Researcher: The target is the protein component of ribonuclease P from Alphaproteobacteria, or possibly one domain of it, and the design is a 75-residue minibinder.

Target sequence: MCSTLGDKNQSISSLKNRADFLRLNKSGKKWIAKNLIIQADEGTGEGRLRYGITVTKKTYKSAVKRNRIKRRLRALANDILKNKAIKNKDYVLIGRPSTLDAPYQTLEKDLIWCLKRMECHA

Starting binder: SREEEIERLMARLERLARKYDKSPEERRKARQFLRRARRLARRAKEVVEFAIDIYEVQGGLSAAEWQETFDRYLQ

Where is the site?

Modeller: It spans the target's strand residues K30 to A33 and I37, loop residues K34 and R96, and a helix bearing D110, W113 and R117. The binder faces it with its third and fourth helices. Nothing here has been made or tested, so all structures and outcomes are computed. Each step is compared with the baseline, the best design up to that point.

Researcher: The binder's loop residue L61 rests against the target's W31. Assume L61→S is introduced. Is binding predicted to drop?

Modeller: No, it's predicted to rise, and this becomes the baseline. Serine makes no lasting contact, but the binder's T69 gains a hydrogen bond to W31, while E65 loses its salt bridge to the target's R117. A small polar loop residue may let the helices settle differently.

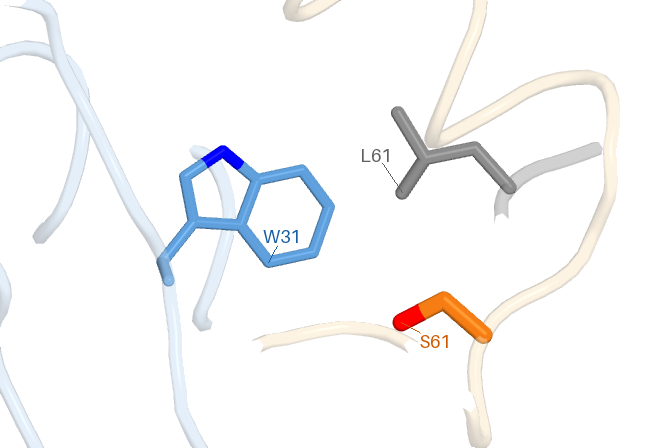
L61→S near the target's W31, with the old binder laid onto the new pose; in close-ups the old side chain is gray, the new one orange and target residues blue. These views use one predicted model apiece and draw its polar contacts as dashes; the discussion ignores those that don't recur across predictions.

Researcher: The binder's I54, in the third helix, grazes the target's I32. Does I54→Q improve affinity?

Modeller: No, predicted affinity drops sharply, so I54 stays. The variant has no reliable placement on the target. Such a light contact hardly explains that, though isoleucine may also support the binder's own core.

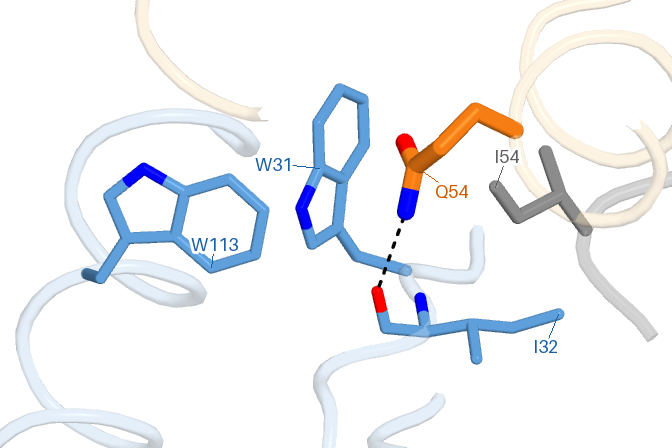
I54→Q with the target's W31, I32 and W113.

Researcher: On the same helix, F50 lies against the target's I32, A33, K34 and R96. Any binding benefit from F50→Q?

Modeller: None. It's a major predicted liability and is discarded. The binding position becomes uncertain, probably because a polar amide can't replace a broad ring over this patch.

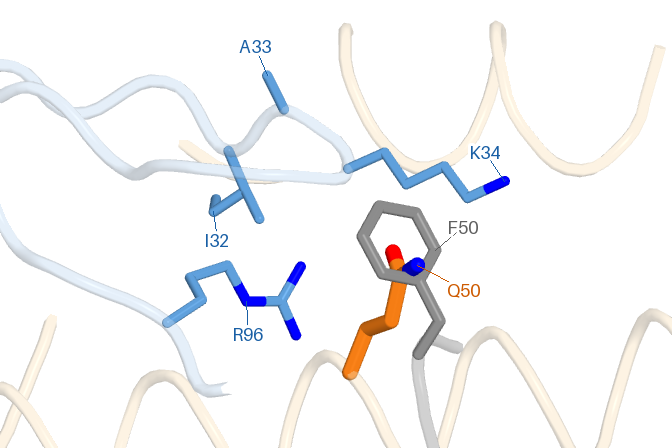
F50→Q with the target's I32, A33, K34 and R96.

Researcher: The binder's W66, in the fourth helix, has no regular contact with the target. With W66→K, is binding predicted to fall?

Modeller: No, it's predicted to rise, and K66 joins the baseline. Lysine doesn't engage the target either, but the binder's V57 now meets the target's W31, Q58 hydrogen-bonds to it, and E68 meets W113. The effect is presumably indirect.

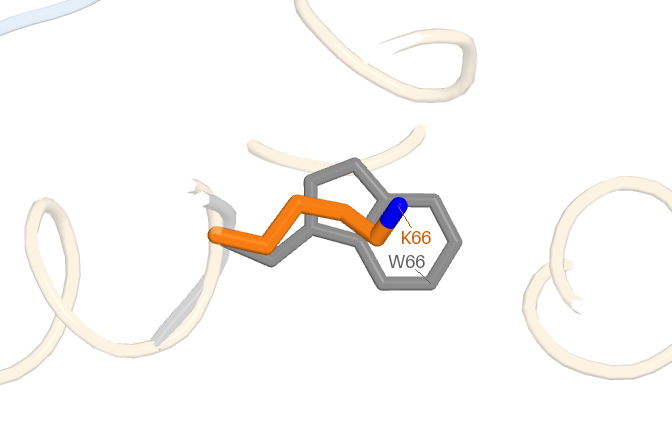
W66→K, with no target residue close enough to draw.

Researcher: The binder's V57 touches the target's K30, W31, I32 and I37. Its R72 lies against D110 and W113, salt-bridges to D110 and hydrogen-bonds to the K109 backbone. Does V57→Q/R72→V improve affinity?

Modeller: No, modelled affinity falls steeply, and neither is kept. No trustworthy pose emerges. One mutation puts a polar group on a largely nonpolar patch and the other removes a charge pair, so either could be responsible.

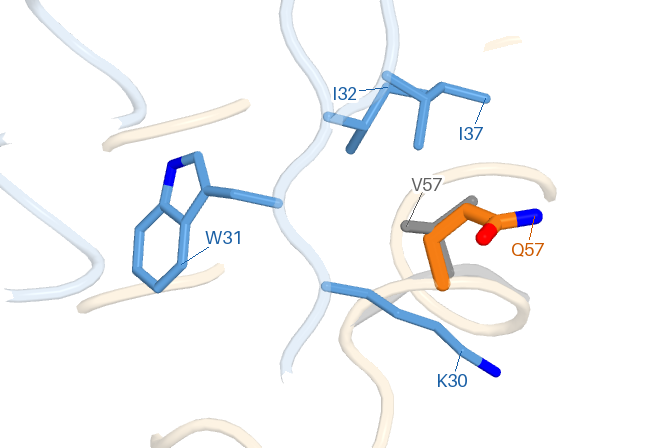
V57→Q with the target's K30, W31, I32 and I37.

Researcher: The binder's Q58 touches the target's W31 and I32, hydrogen-bonding to W31 and the I32 backbone. Its E65 also leans on W31. Any benefit from Q58→M/E65→F?

Modeller: None. Predicted binding is far worse, and the baseline stands. The model can't place this variant with confidence. Methionine can't reproduce the amide's hydrogen bonds and phenylalanine adds bulk, but their effects can't be separated.

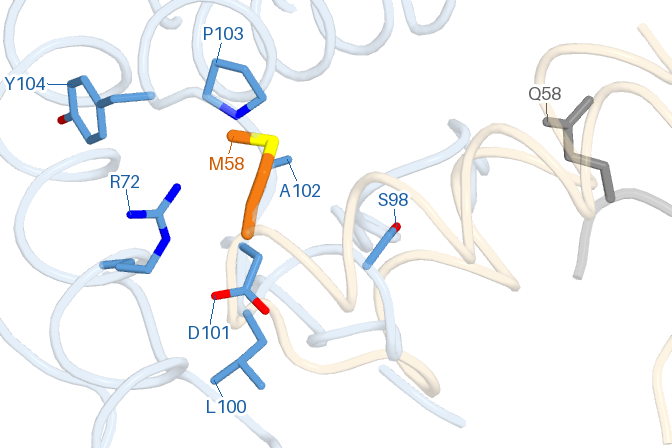
Q58→M, with the variant laid onto the earlier design's pose and the target's R72, S98, L100, D101, A102, P103 and Y104 drawn.

Researcher: Suppose Q58→N is introduced alone, shortening that amide beside W31 and I32. Is binding predicted to drop?

Modeller: No, it's predicted to stay about level, and Q58 remains. Asparagine still touches W31 and hydrogen-bonds to the target's backbone at K30 and I32. A strand's edge offers free backbone groups, which either amide seems able to use.

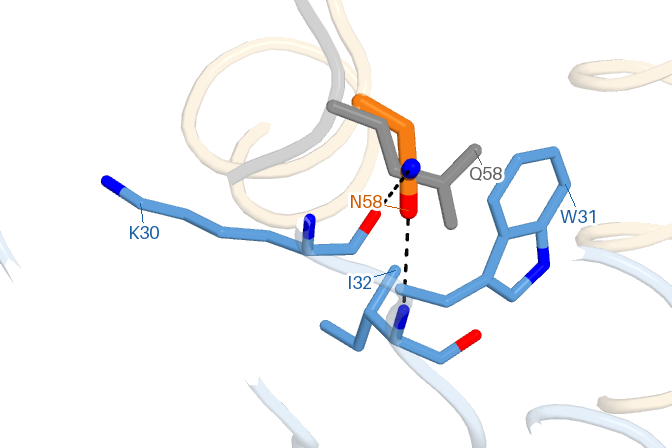
Q58→N with the target's K30, W31 and I32.

Researcher: The binder's D53, in the third helix, salt-bridges to the target's R96. Does D53→P improve affinity?

Modeller: No, predicted affinity drops, so D53 stays. Proline only brushes I32 and R96, and the binder's E68 loses touch with W113. The missing charge pair and proline's tendency to distort helices are both plausible causes.

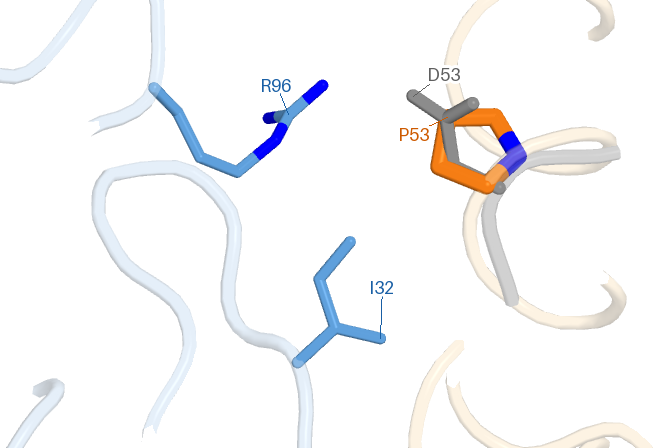
D53→P with the target's I32 and R96.

Researcher: In the binder's fourth helix, A63 has no lasting target contact, while R72 engages the target's K109, D110 and W113. Any benefit from A63→M/R72→H?

Modeller: Yes, a large predicted benefit, and both enter the baseline. Histidine hydrogen-bonds to D110 and rests against W113, giving up the salt bridge and the K109 bond. M63 stays clear of the target. The contacts don't explain the gain, and this step can't assign it to either mutation.

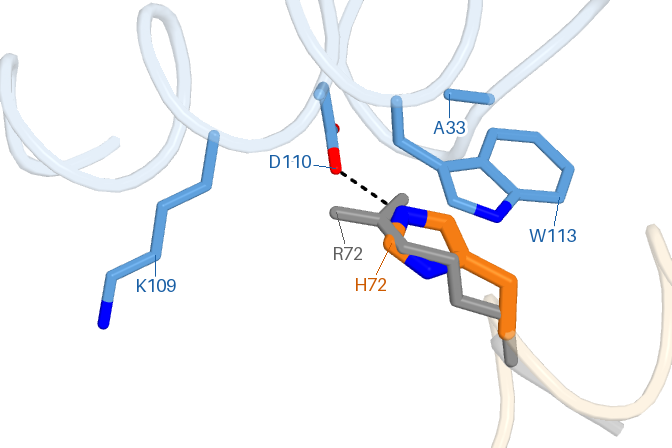
R72→H with the target's A33, K109, D110 and W113.

Researcher: The binder's F50 still covers the target's I32, A33, K34 and R96. Assume F50→A. Is binding predicted to weaken?

Modeller: Yes, it's predicted to weaken greatly, and F50 stays. Alanine doesn't hold on to the patch. The binder's Y73 picks up A33 and a hydrogen bond to R96, which apparently can't make up for the missing ring.

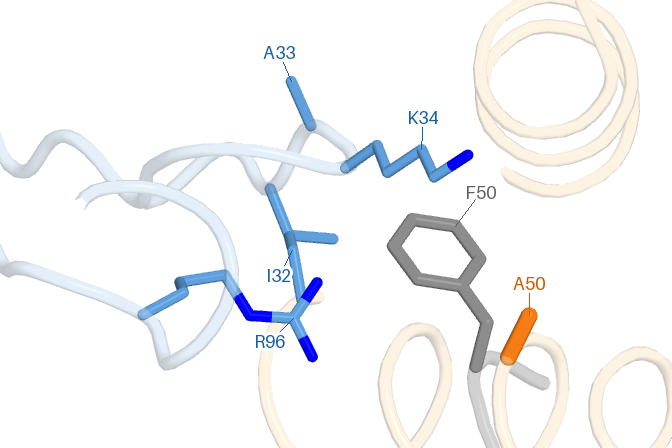
F50→A with the target's I32, A33, K34 and R96.

Researcher: The binder's E65, in the fourth helix, sits against the target's W31. Does E65→R improve affinity?

Modeller: No, computed affinity drops, and the mutation is set aside. Arginine keeps the W31 contact but brings a positive charge close to the target's R117, so repulsion is a likely cause.

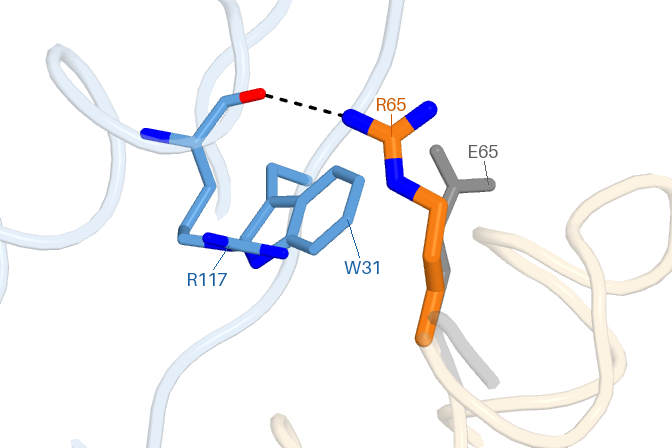
E65→R with the target's W31 and R117.

Researcher: The binder's I54 skims the target's I32, E65 touches W31, and E68 salt-bridges to R117. Any benefit from I54→L/E65→T/E68→D?

Modeller: None. Together they're a severe predicted liability, and all are dropped. Yet leucine meets I32, threonine meets W31 and aspartate still pairs with R117. Those contacts don't account for the loss or single out a cause.

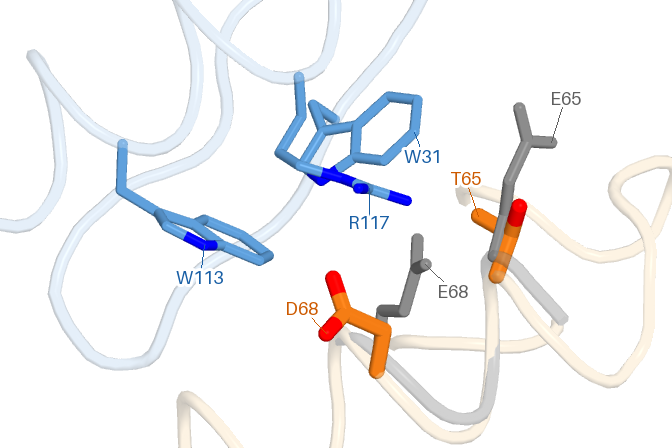
E68→D and E65→T with the target's W31, W113 and R117.

Researcher: Take E65→D by itself, shortening the binder's acid beside W31. Is binding predicted to drop?

Modeller: Yes, it's predicted to drop a long way, so the baseline is unchanged. D65 keeps W31 and gains a salt bridge to the target's R117, but the binder's E68 loses its own. The acids may compete, although that trade hardly explains so large a fall.

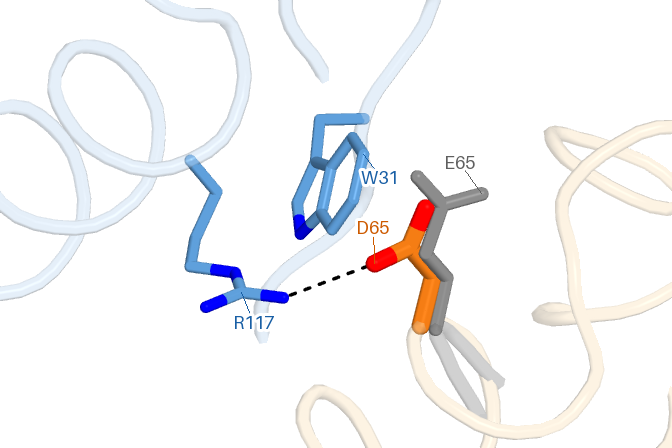
E65→D with the target's W31 and R117.

Researcher: The binder's Y73, near the end of the fourth helix, lies against the target's K34. Does Y73→F improve affinity?

Modeller: No, predicted affinity declines, and Y73 stays. The ring still meets K34. Tyrosine's hydroxyl may suit this polar surrounding, but no lost hydrogen bond shows up to confirm it.

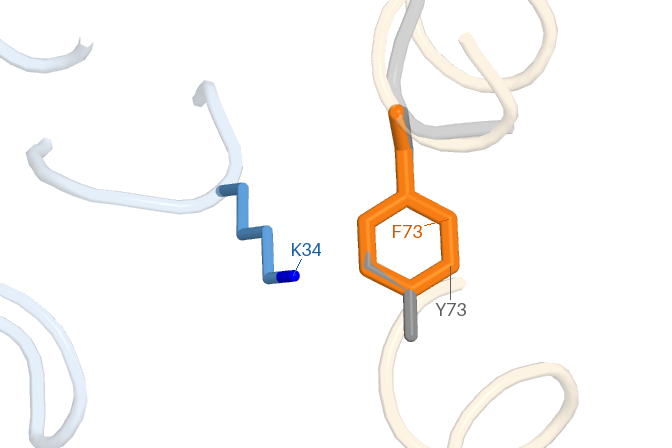
Y73→F with the target's K34.

Researcher: The binder's Q32 and A41, in its second helix, make no sustained target contact, and E65 touches the target's W31. Any benefit from Q32→R/A41→G/E65→D?

Modeller: Yes, a predicted benefit, and all three join the baseline. D65 touches W31 and salt-bridges to R117, while R32 and G41 stay off the target. Since E65→D alone does badly on the same baseline, one or both of its companions must change the outcome, perhaps through the binder's fold.

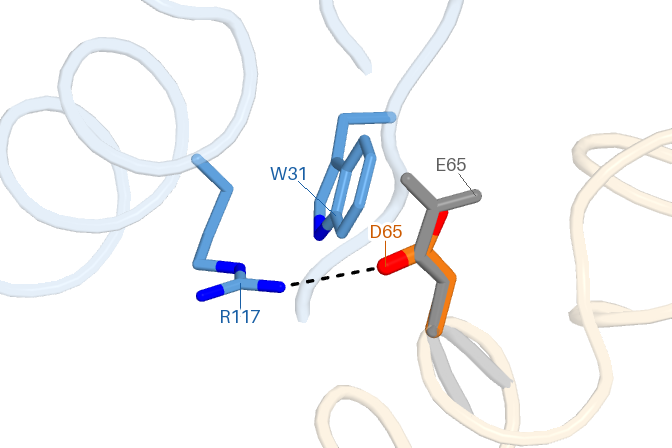
E65→D with the target's W31 and R117.

Researcher: Assume F50→L, replacing the binder's ring over the target's I32, A33, K34 and R96. Is binding predicted to fall?

Modeller: Yes, it's predicted to fall heavily, and F50 is retained. Leucine makes no stable contact, and the binder's H72 loses its hydrogen bond to D110, though Y73 gains A33. Taken with glutamine and alanine, this suggests the patch needs a large, flat side chain and that being hydrophobic isn't enough.

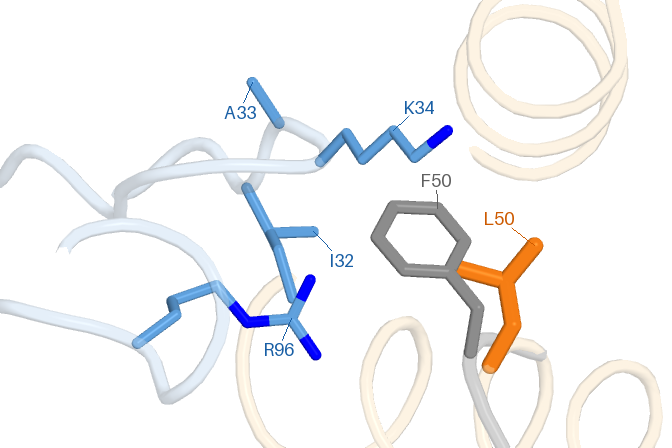
F50→L with the target's I32, A33, K34 and R96.

Researcher: The binder's V57 now nestles among the target's K30, I32 and I37. Does V57→M improve affinity?

Modeller: No, modelled affinity drops, so valine stays. Methionine reaches the same residues. Its longer, more flexible chain may simply fit less snugly.

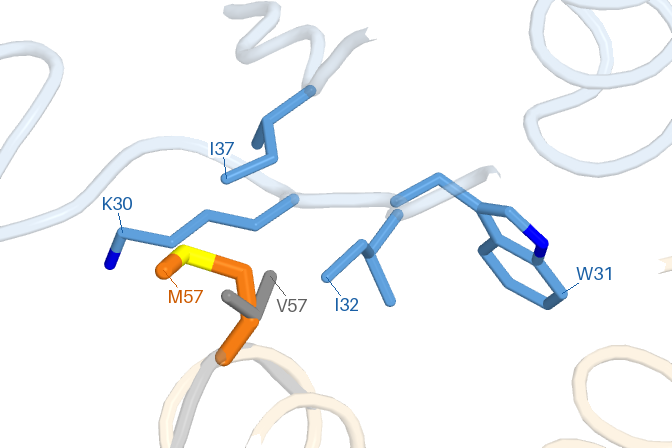
V57→M with the target's K30, I32 and I37.

Researcher: Any benefit from Y73→W, where the binder's tyrosine meets the target's K34?

Modeller: None. It's a predicted liability and isn't kept. Tryptophan touches K34, but the binder's F50 no longer does, so the larger ring may crowd it. As phenylalanine also falls short, both tyrosine's size and its hydroxyl may matter.

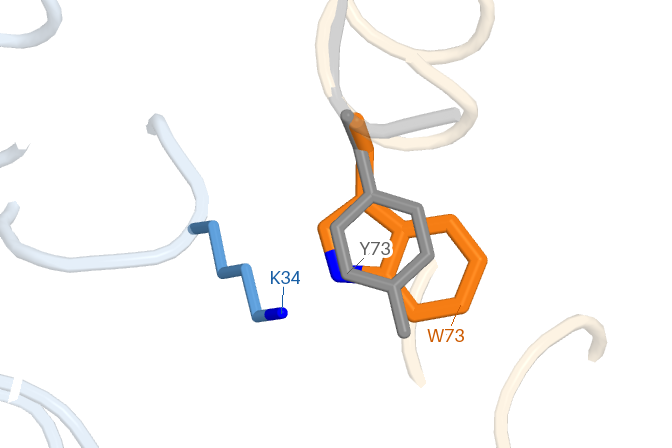
Y73→W with the target's K34.

Researcher: The binder's H72 hydrogen-bonds to the target's D110 and rests against W113. With H72→R, is binding predicted to drop?

Modeller: No, it's predicted to stay about level, and H72 remains. Arginine touches both residues and restores the salt bridge to D110. Either side chain seems to serve, which hints that A63→M drives the earlier joint gain, though the surrounding sequence now differs.

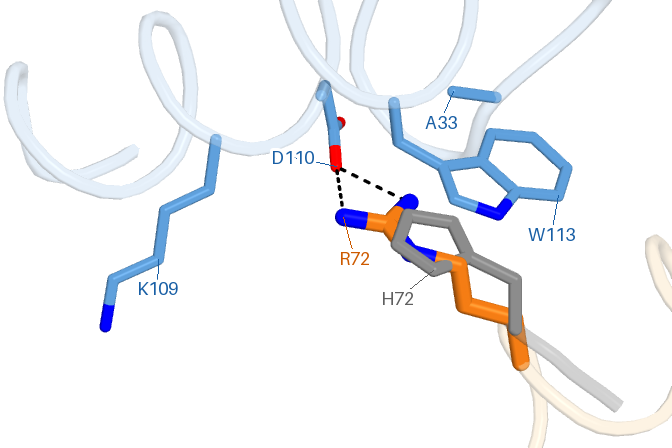
H72→R with the target's A33, K109, D110 and W113.

Researcher: Which design is best overall?

Modeller: The one carrying Q32→R/A41→G/L61→S/A63→M/E65→D/W66→K/R72→H. Its predicted binding is far better than the starting design's, and its interface is modelled with confidence.

Final binder: SREEEIERLMARLERLARKYDKSPEERRKARRFLRRARRLGRRAKEVVEFAIDIYEVQGGSSMADKQETFDHYLQ

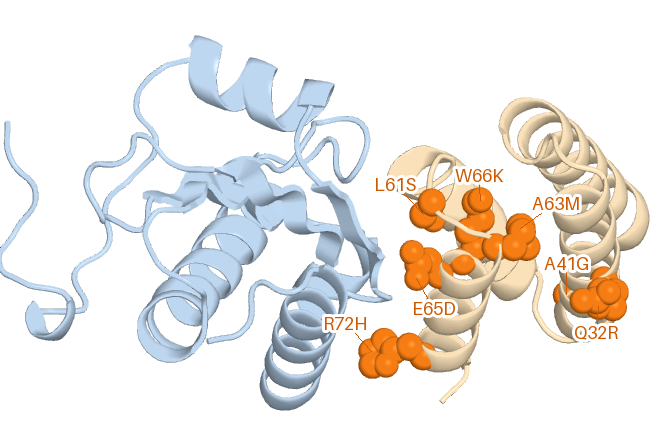
The whole final complex, with the target pale blue, the binder pale orange and side chains that differ from the start as orange spheres.

Researcher: What does this target want from a binder?

Modeller: On the binder's third helix, the predictions favor phenylalanine at 50 over the target's I32, A33, K34 and R96, an acid at 53 facing R96, and a compact valine at 57 beside K30, I32 and I37. They also favor keeping I54, and an amide at 58 that can hydrogen-bond to the strand backbone.

On the fourth helix, they favor acids at 65 and 68 near the target's R117, with aspartate at 65 helping only alongside the second-helix mutations. T69 supplies a hydrogen bond to W31, histidine or arginine at 72 spans D110 and W113, and tyrosine at 73 meets K34. Positions that don't touch the target, such as 61 and 66, also matter, and there small or polar replacements are preferred to the original hydrophobes.

The predictions argue against a smaller residue at 50, glutamine at 54, proline at 53, methionine at 57, a positive charge at 65, and either phenylalanine or tryptophan at 73.